Side-chain changes in a helical minibinder against a Deinococcus Uma2 family endonuclease

A tyrosine on a loop was the most distinctive residue of the site studied here, on a Uma2 family endonuclease from Deinococcus. Near it lay an alanine-rich helix and several strand residues. The binder was a 63-residue miniprotein with two helices. No experimental measurements were used, and all structures and binding effects were computational predictions.

Target sequence, possibly a single domain of the protein: MSAPSLQPMSVAEYLRTEESSPVKREYVGGYVYALHGATKAQAGTSGQHVEIGVNIVAALHRAARAQGCRLYSSDMKLRLPYASNFYYPDVMLVCSAERPDSHYETAPCLLVEIISPSTASTDRLAKHAAYTAIPSLQTYLIVEQQERRVYVYQRGGSEWELSEQVGSGDILLPCVGQSLSLDDIYSGVLDS

Starting binder sequence: MSIEKKIRVLKILIARFESTSKQAKEFIEELEKNPGDEETFELLKGAIIYLKNLQKAIIKTLK

Predicted starting complex, target first:
């Protein structure tokens, strides 16, 4: 996570300036944060990251279409309606019929973040706090890109349950009624 | 976690707590003007849940 902007920015100004921004920016608490950081070491998305994202989208595409869900890769904004926060999850699945806006969604049932060793624990804790407050969310996945490991947060009533898949396994996705395997996630990137 | 990492995490979490608290106050002010605004009431509930989650994350970071 990069340093915040020096001055606060309104939601309207964020949305307007984000259209022309050379980098994706998250908006949290009146400030924008560049996703790929302010330094070259934090810049860009790795090939592994992109391939894992493609694998997940491909694995879910048929089920999403069959259920009438919208499936997004990393270029669609997630807006938290109770906090005016905007994020770019690596994968987002939305199964509600309503479209709140052409440029953002507010009611995902699945969110996926693909992380690297350089991903700050700060970012993980902050996003977990934000995402698990979303009423529609059923599953939140944190996918490692340098080892076959997925942290799985599943909604269990009023509380979230954390489990971990390592090496192999299947993850039940309630919002589409199917499983996502680690083999599918890591195919051609970190084959078992 | 190193103490330097904990400080960075706390700074971010506290800032988000402050901004979400401000948002919750704005929702309350809107509800004072329009008590029957069910949409704003649901947004206030979401903000309160987010504050609770942020508090848990802050406490976890201190350990």
């Amino acid at each position: 996570m990069s340093a915040p902007s020096l001055q606060p920015m309104s939601v309207a100004e964020y949305l307007r300036t984000e259209e022309s921004s050379p980098v994706k920016r998250e908006y949290v608490g009146g400030y924008v944060y560049a996703l790929h950081g302010a330094t070259k070491a934090q810049a860009g998305t790795s090939g592994q990251h992109v391939e894992i994202g493609v694998n997940i989208v491909a694995a879910l595409h048929r089920a999403a279409r069959a259920q009438g869900c919208r499936l997004y890769s990393s270029d669609m904004k997630l807006r938290l309606p109770y906090a005016s926060n905007f994020y770019y999850p690596d994968v987002m699945l939305v199964c509600s019929a309503e479209r709140p806006d052409s440029h953002y969604e507010t009611a995902p049932c699945l969110l996926v973040e693909i992380i690297s060793p350089s991903t700050a624990s700060t970012d993980r804790l902050a996003k977990h706090a934000a995402y698990t407050a979303i009423p529609s969310l059923q599953t939140y996945l944190i996918v490692e890109q340098q080892e076959r490991r997925v942290y799985v947060y599943q909604r269990g009533g009023s509380e979230w349950e954390l489990s971990e898949q390592v090496g192999s396994g299947d993850i039940l996705l309630p919002c589409v009624g199917q499983s996502l395997s680690l083999d599918d996630i890591y195919s051609g990137v970190l084959d078992s | 976690m190193s103490i330097e990492k904990k400080i960075r995490v706390l700074k971010i979490l506290i800032a988000r707590f402050e901004s979400t608290s401000k948002q919750a106050k704005e929702f309350i002010e809107e509800l004072e003007k329009n008590p029957g605004d069910e949409e704003t009431f649901e947004l206030l509930k979401g903000a309160i849940i987010y504050l609770k989650n942020l508090q848990k994350a802050i406490i976890k970071t201190l350990k």

In the starting model, the binder's first helix reached from target Thr122 and Ala126 across to Val28, Ser84 and Tyr82. Its second helix ran past the loop at target Pro81 to Ala83 and along the helical stretch from Ala129 to Ala133. Each trial altered the best design so far, called the parent sequence, and was compared with it. All changes refer to binder residues.

Trial 1. With Leu43→Asn applied, predicted binding to the target was enhanced. This second-helix position rested against target Pro81 both before and after, so the contacts did not explain the gain. A small polar amide may have suited the edge of the loop better than a hydrophobic leucine. Asn43 was carried forward.

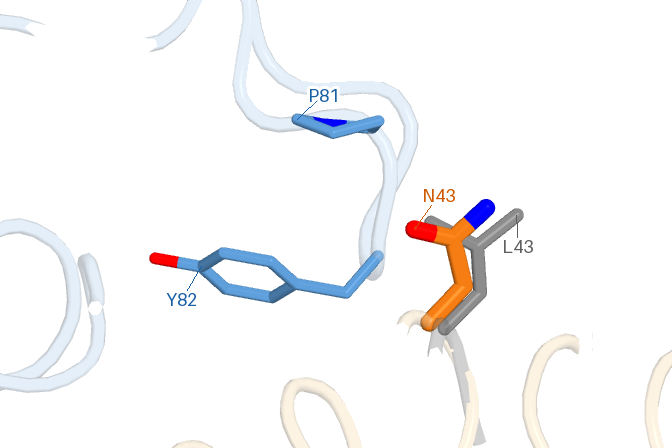
Leu43→Asn beside target Pro81 and Tyr82, with the old side chain in gray, the new one in orange and target residues in blue. Dashes in these pictures mark polar contacts in a single prediction; the text goes by what most predictions agree on, which may be fewer bonds.

Trial 2. Once Ile12→Tyr, Gly46→Ser and Ala47→Ser were introduced, the modelled interaction strengthened. In the first helix, Ile12 had only grazed target Met1 and Thr122, whereas the tyrosine packed against Met1, Tyr33 and Ala126. In the second helix, glancing contacts with target Tyr82 became firmer: Ser46 lay against it and Ser47 hydrogen-bonded to its backbone. A broader ring and a new hydrogen bond were both plausible contributors, but their shares could not be separated. All three changes entered the parent sequence.

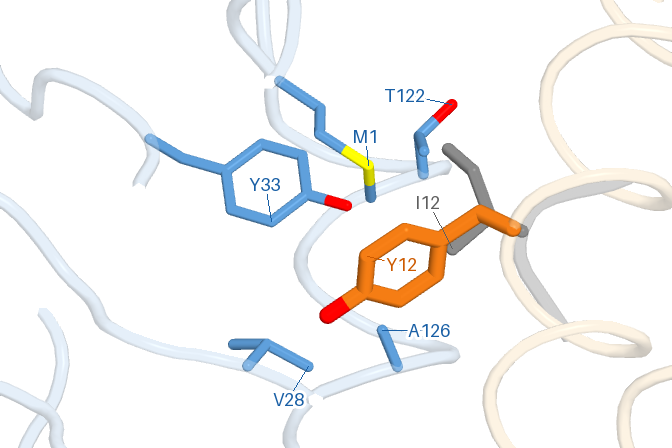
Ile12→Tyr among target Met1, Val28, Tyr33, Thr122 and Ala126.

Trial 3. The combination of Gln23→Tyr, Ser47→Ile and Thr61→Trp was computed to be strongly affinity-reducing. Tyr23, in the first helix, traded a hydrogen bond to target Ser84 for packing on Ala83 and Ser84. Ile47 touched target Tyr82 but had no hydroxyl for its backbone, while Trp61, near the binder's C-terminus, lay on target Ser121 and Leu125. Elsewhere, binder Leu13 lost target Ala126, and binder Tyr50 lost Ala83 and its hydrogen bond to Asn85. The added bulk may have pushed the helices off their seat, and the variant was discarded.

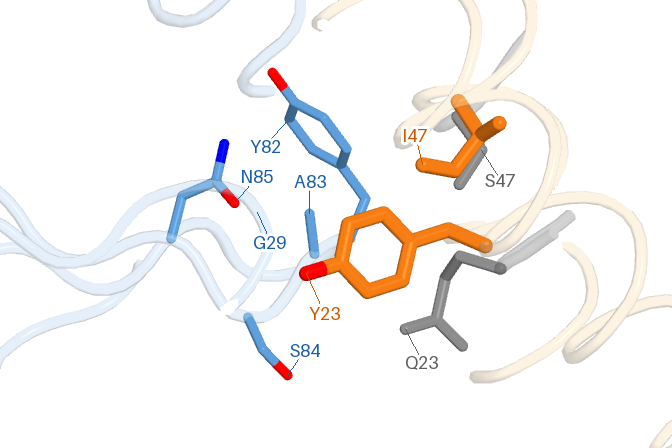
Gln23→Tyr and Ser47→Ile near target Tyr82, Ala83, Ser84 and Asn85.

Trial 4. In the Tyr50→Gln variant, predicted binding was far weaker than in the parent sequence. From the second helix, the tyrosine had packed against target Tyr82, Ala83, Ala129 and Ala130 and hydrogen-bonded to Asn85. With glutamine, the binder could not be placed reliably on the target. Alanines leave room for a large nonpolar group, and a flexible amide probably could not fill that space as a ring did. Tyr50 was retained.

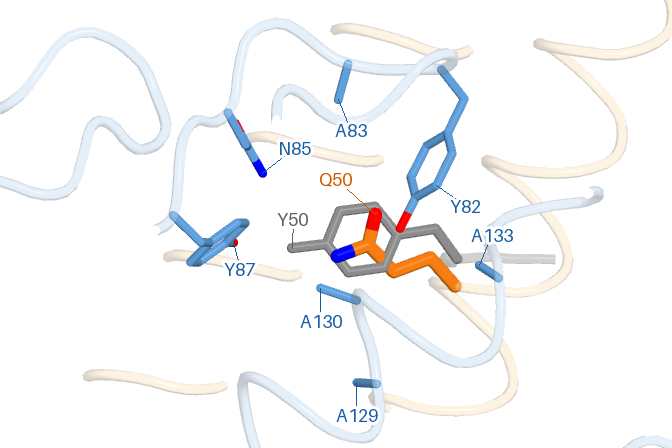
Tyr50→Gln with target Tyr82, Ala83, Asn85, Ala129 and Ala130.

Trial 5. With Val9→Ala and Arg16→Gln installed, the design was predicted to be a superior binder. Both first-helix positions kept their partners, target Thr122 for Ala9 and Val28 for Gln16, and binder Ser19 gained a contact with target Gly29. Smaller side chains may have let the helix settle closer, and removing a charge next to a valine may also have helped. Neither change was tested alone, and both were carried forward.

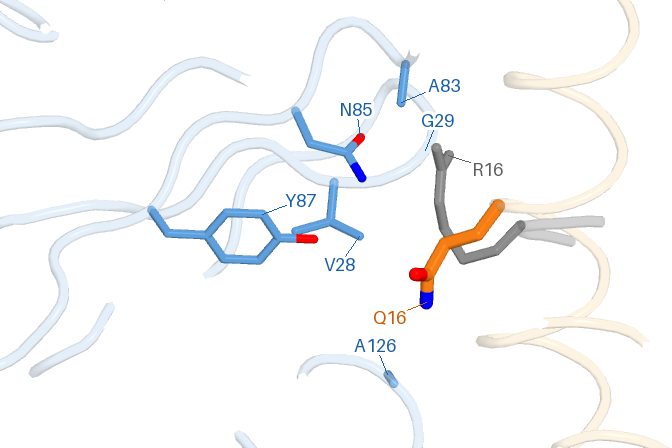
Arg16→Gln near target Val28, Gly29 and Asn85.

Trial 6. With Gln23→Arg, Tyr50→Lys and Leu54→Ile applied, predicted binding was greatly reduced. No trustworthy bound arrangement emerged, so the new contacts could not be assessed. In the parent sequence, Gln23 had only brushed target residues Pro81 to Ser84, Leu54 had rested on Ala129, and Tyr50 had spanned the loop and the helix. Putting a charge in place of that ring was the likeliest cause, given trial 4, although the other changes could have contributed. None was kept.

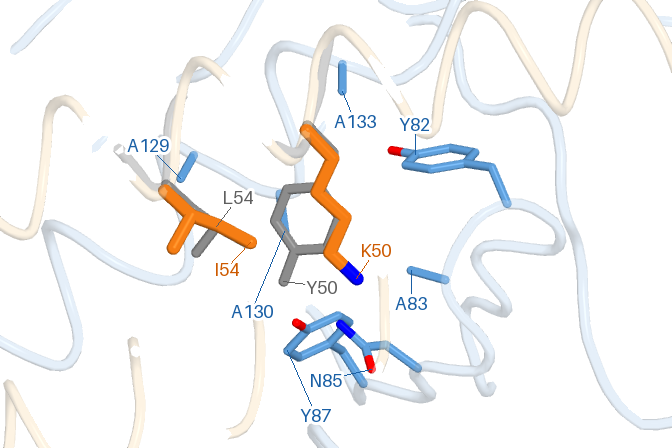
Tyr50→Lys and Leu54→Ile, laid onto the earlier design's pose, near target Tyr82, Asn85, Ala129 and Ala130.

Trial 7. Once Arg8→Lys and Phe41→Tyr were introduced, the modelled interaction persisted essentially unaltered. Lys8, in the first helix, reached target Met1, where arginine had made no lasting contact. Position 41, in the second helix, stayed clear of the target with either ring. These conservative changes at the periphery apparently mattered little, and the parent sequence stood.

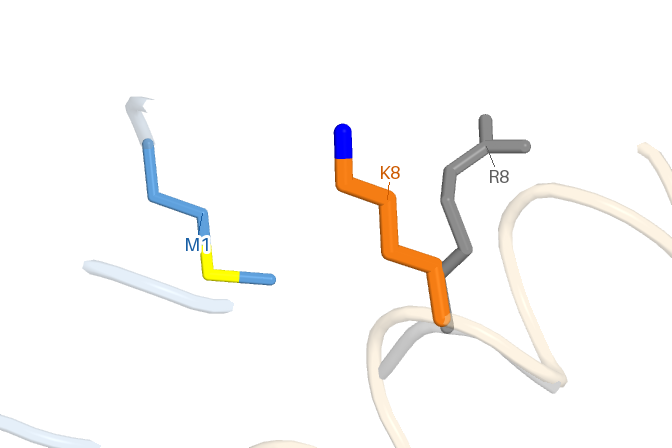
Arg8→Lys beside target Met1.

Trial 8. Together, Phe27→Val and Asn53→Tyr were computed to be strongly affinity-reducing. Phe27, in the first helix, had packed on target Tyr82, a contact that the shorter valine did not sustain. Asn53, in the second helix, had hydrogen-bonded to target Thr132 and the backbone of Ala129, whereas tyrosine merely lay against those residues. Binder Gln23 gained backbone hydrogen bonds to target Pro81 and Ser84 and packing on Ala83, evidently without compensating. Either the lost ring contact or the lost amide could have been responsible, and both changes were dropped.

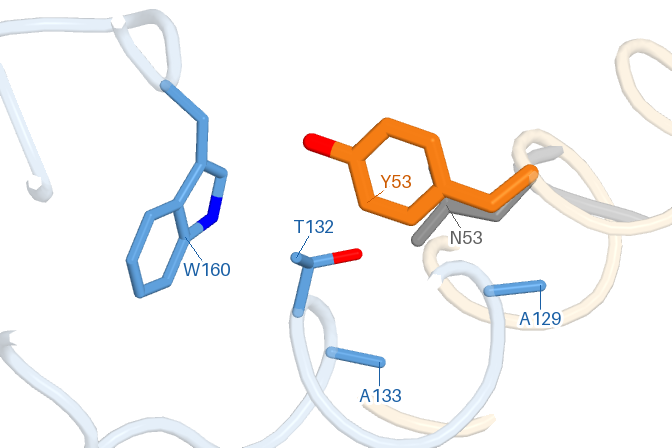
Asn53→Tyr near target Ala129, Thr132 and Ala133.

Trial 9. In the variant with Tyr12→Phe and Ser46→Ala, predicted binding was about as strong as in the parent sequence. Phenylalanine reproduced the packing that Tyr12 now made on target Met1, Val28, Tyr33, Thr122 and Ala126. Ala46 remained against target Tyr82 and also reached Pro135. Neither hydroxyl therefore seemed necessary, but without a gain the changes were not adopted.

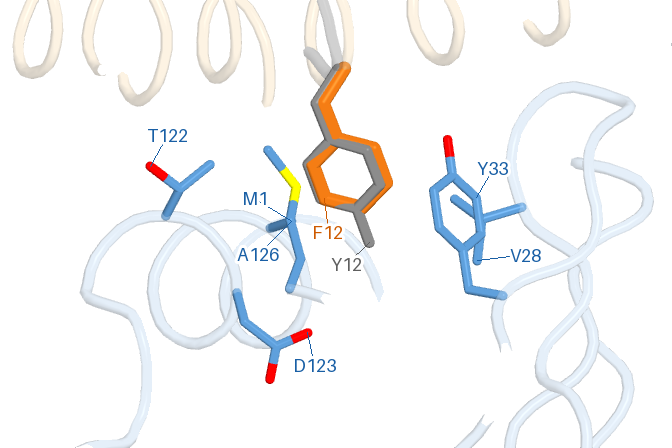
Tyr12→Phe among target Met1, Val28, Tyr33, Thr122 and Ala126.

Trial 10. With Tyr12→Met, Phe27→Met and Leu54→His installed, the design was predicted to be a far inferior binder. Met12 held on to target Tyr33 alone, Met27 still met Tyr82, and His54 only skimmed Ala129. Binder Gln23 and Asn43 gained backbone hydrogen bonds to target Ser84 and Pro81, respectively. However, binder Leu13 lost target Ala126, Tyr50 lost Ala83, and Ser47 lost its bond to Tyr82. This pattern suggested that the binder had shifted as its nonpolar packing thinned, although no single change could be blamed. The variant was set aside.

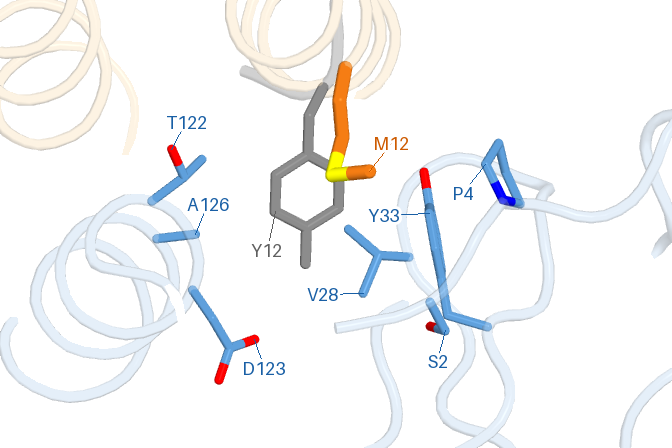
Tyr12→Met near target Val28, Tyr33, Thr122 and Ala126.

Trial 11. With Tyr50→Phe applied, predicted binding was maintained. The ring kept its packing on target Tyr82, Ala83, Ala129 and Ala130 but could no longer hydrogen-bond to Asn85. Binder Gln16 took up a bond to that asparagine, and binder Ser46 formed one to the backbone of target Ala133. Set beside the glutamine and lysine variants, this pointed to the ring as the important feature, with the hydroxyl dispensable or compensated for. The parent sequence kept its tyrosine.

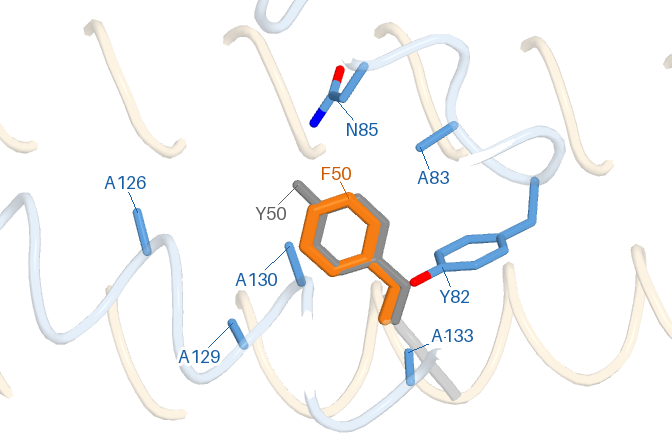
Tyr50→Phe with target Tyr82, Ala83, Asn85, Ala129 and Ala130.

Trial 12. Once Leu13→Tyr was introduced, the modelled interaction remained much the same. The larger first-helix side chain preserved leucine's contact with target Ala126 and extended to Thr122. There seemed to be room for a ring here but little reward for it, and Leu13 stayed.

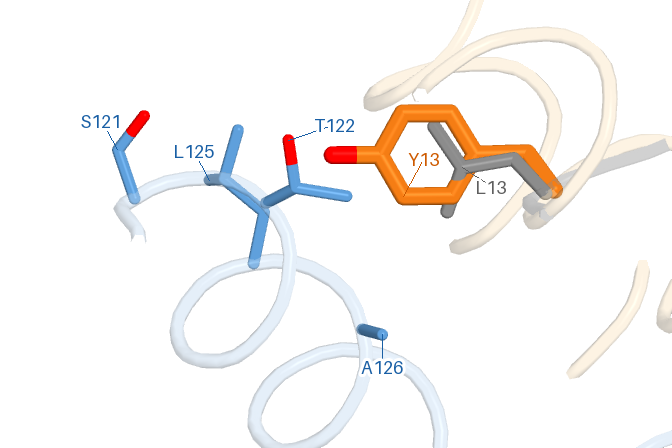
Leu13→Tyr beside target Thr122 and Ala126.

Trial 13. The combination of Tyr12→Phe, Asn34→Asp and Ile49→Thr was computed to be affinity-neutral. Phe12 again matched the tyrosine's contacts, and position 34, in the loop joining the binder's helices, engaged the target with neither residue. In the second helix, Thr49 packed on target Ala133 as isoleucine had, perhaps because both are branched at the beta carbon. The parent sequence was unchanged.

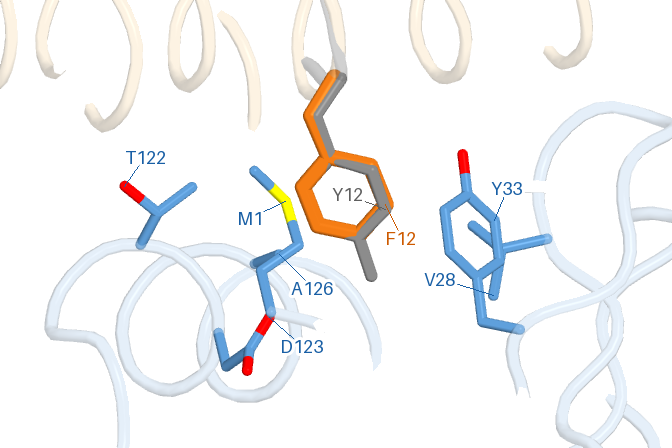
Tyr12→Phe with target Met1, Val28, Tyr33, Thr122 and Ala126.

Trial 14. In the Ala15→Ile variant, predicted binding was comparable to that of the parent sequence. Alanine, in the first helix, had scarcely reached target Gly29, whereas isoleucine packed against both Gly29 and Tyr31. The added contact may have been too peripheral to matter, and it was not carried forward.

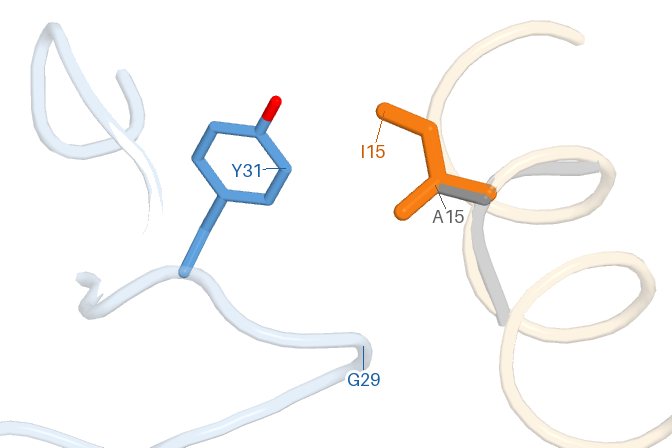
Ala15→Ile beside target Gly29 and Tyr31.

Trial 15. With Ser46→Thr installed, the design was predicted to be an equivalent binder. Threonine kept the contact with target Tyr82 and added Pro135, as alanine had in trial 9. The position appeared to accept small side chains with or without a hydroxyl. Ser46 was retained.

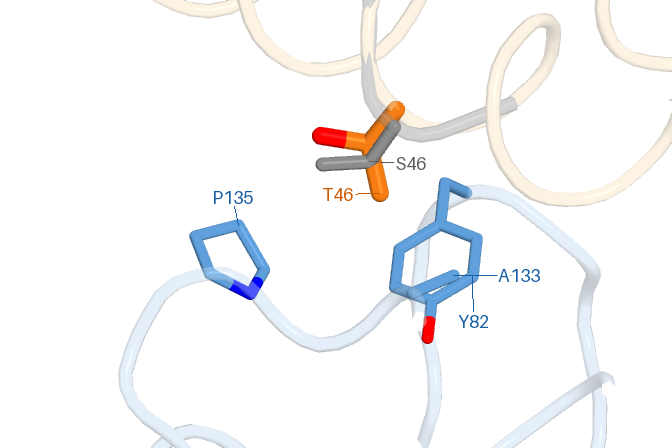
Ser46→Thr among target Tyr82, Ala133 and Pro135.

Trial 16. With Tyr12→Leu and Asn53→Leu applied, predicted binding was sharply reduced. Like methionine earlier, Leu12 retained only target Tyr33 from the ring's broad footprint. Leu53 packed on target Ala129 and Ala133, but its hydrocarbon side chain could not replace the amide's hydrogen bonds to Ala129 and Thr132. Both losses echoed earlier trials and either could have accounted for the decline. The variant was rejected.

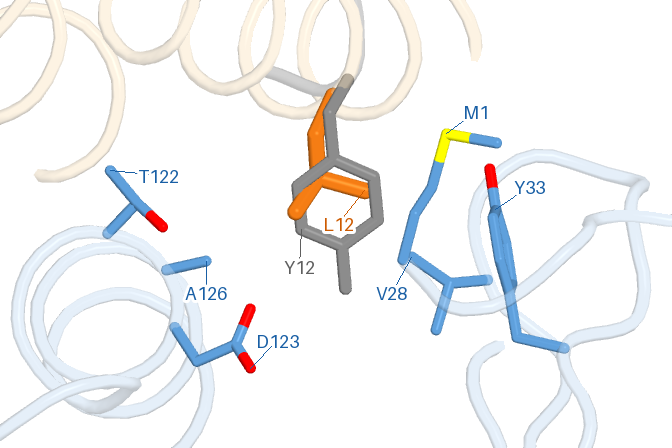
Tyr12→Leu near target Val28, Tyr33, Thr122 and Ala126.

Trial 17. Once Met1→His was introduced at the binder's N-terminus, the modelled interaction was essentially unaltered. The methionine had made only slight contact with target Ser121, and histidine had no stable partner. Binder Asn43 picked up packing on target Tyr82 without evident benefit. The terminus probably contributed little, and the change was not kept.

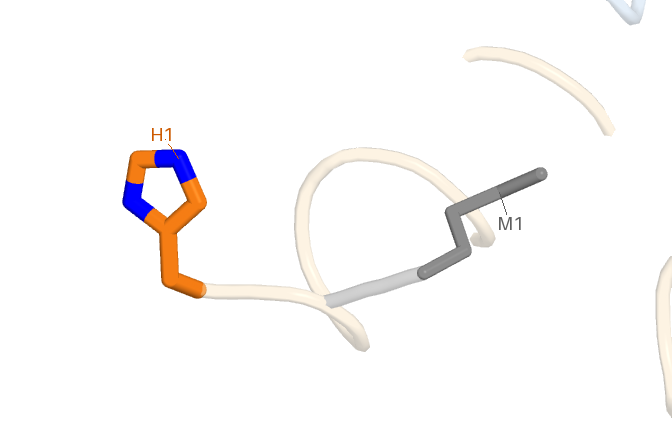
Met1→His, with the old binder laid onto the new pose and no target residue close enough to be drawn.

The best design overall was the one obtained in trial 5, which combined Val9→Ala, Ile12→Tyr, Arg16→Gln, Leu43→Asn, Gly46→Ser and Ala47→Ser. Its interface was modelled with confidence, and its predicted binding was far better than that of the starting design.

Final binder sequence: MSIEKKIRALKYLIAQFESTSKQAKEFIEELEKNPGDEETFENLKSSIIYLKNLQKAIIKTLK

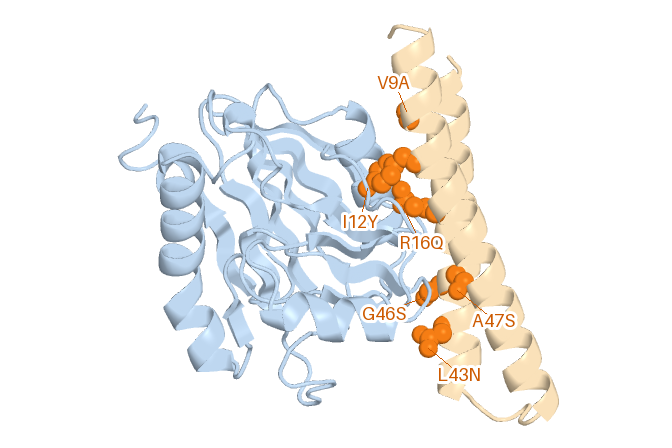
The final complex, with the target in pale blue, the binder in pale orange and the side chains that differ from the start as orange spheres.

For this target, the predictions favored an aromatic ring on each binder helix. Position 50 bridged target Tyr82 and Ala83 to Ala129 and Ala130, while position 12 covered Met1, Val28, Tyr33, Thr122 and Ala126. Tyrosine or phenylalanine served at either. The favored design also had Asn53 hydrogen-bonding to target Ala129 and Thr132, Ser47 bonding to the backbone of Tyr82, Phe27 against Tyr82, and Leu54 on Ala129, although none of these was tested in isolation. Elsewhere, the predictions favored asparagine over leucine at binder position 43 and the smaller pairing of Ala9 and Gln16, and tolerated several small residues at 46.

Extra contacts at binder positions 8, 13 and 15 brought no predicted gain. The clearest thing to avoid was a flexible polar side chain in place of the ring at 50. On the evidence of combined changes, the predictions also disfavored aliphatic residues at 12, replacing the amide at 53 with a larger hydrophobic group, and adding bulk at 23, 47 and 61 together.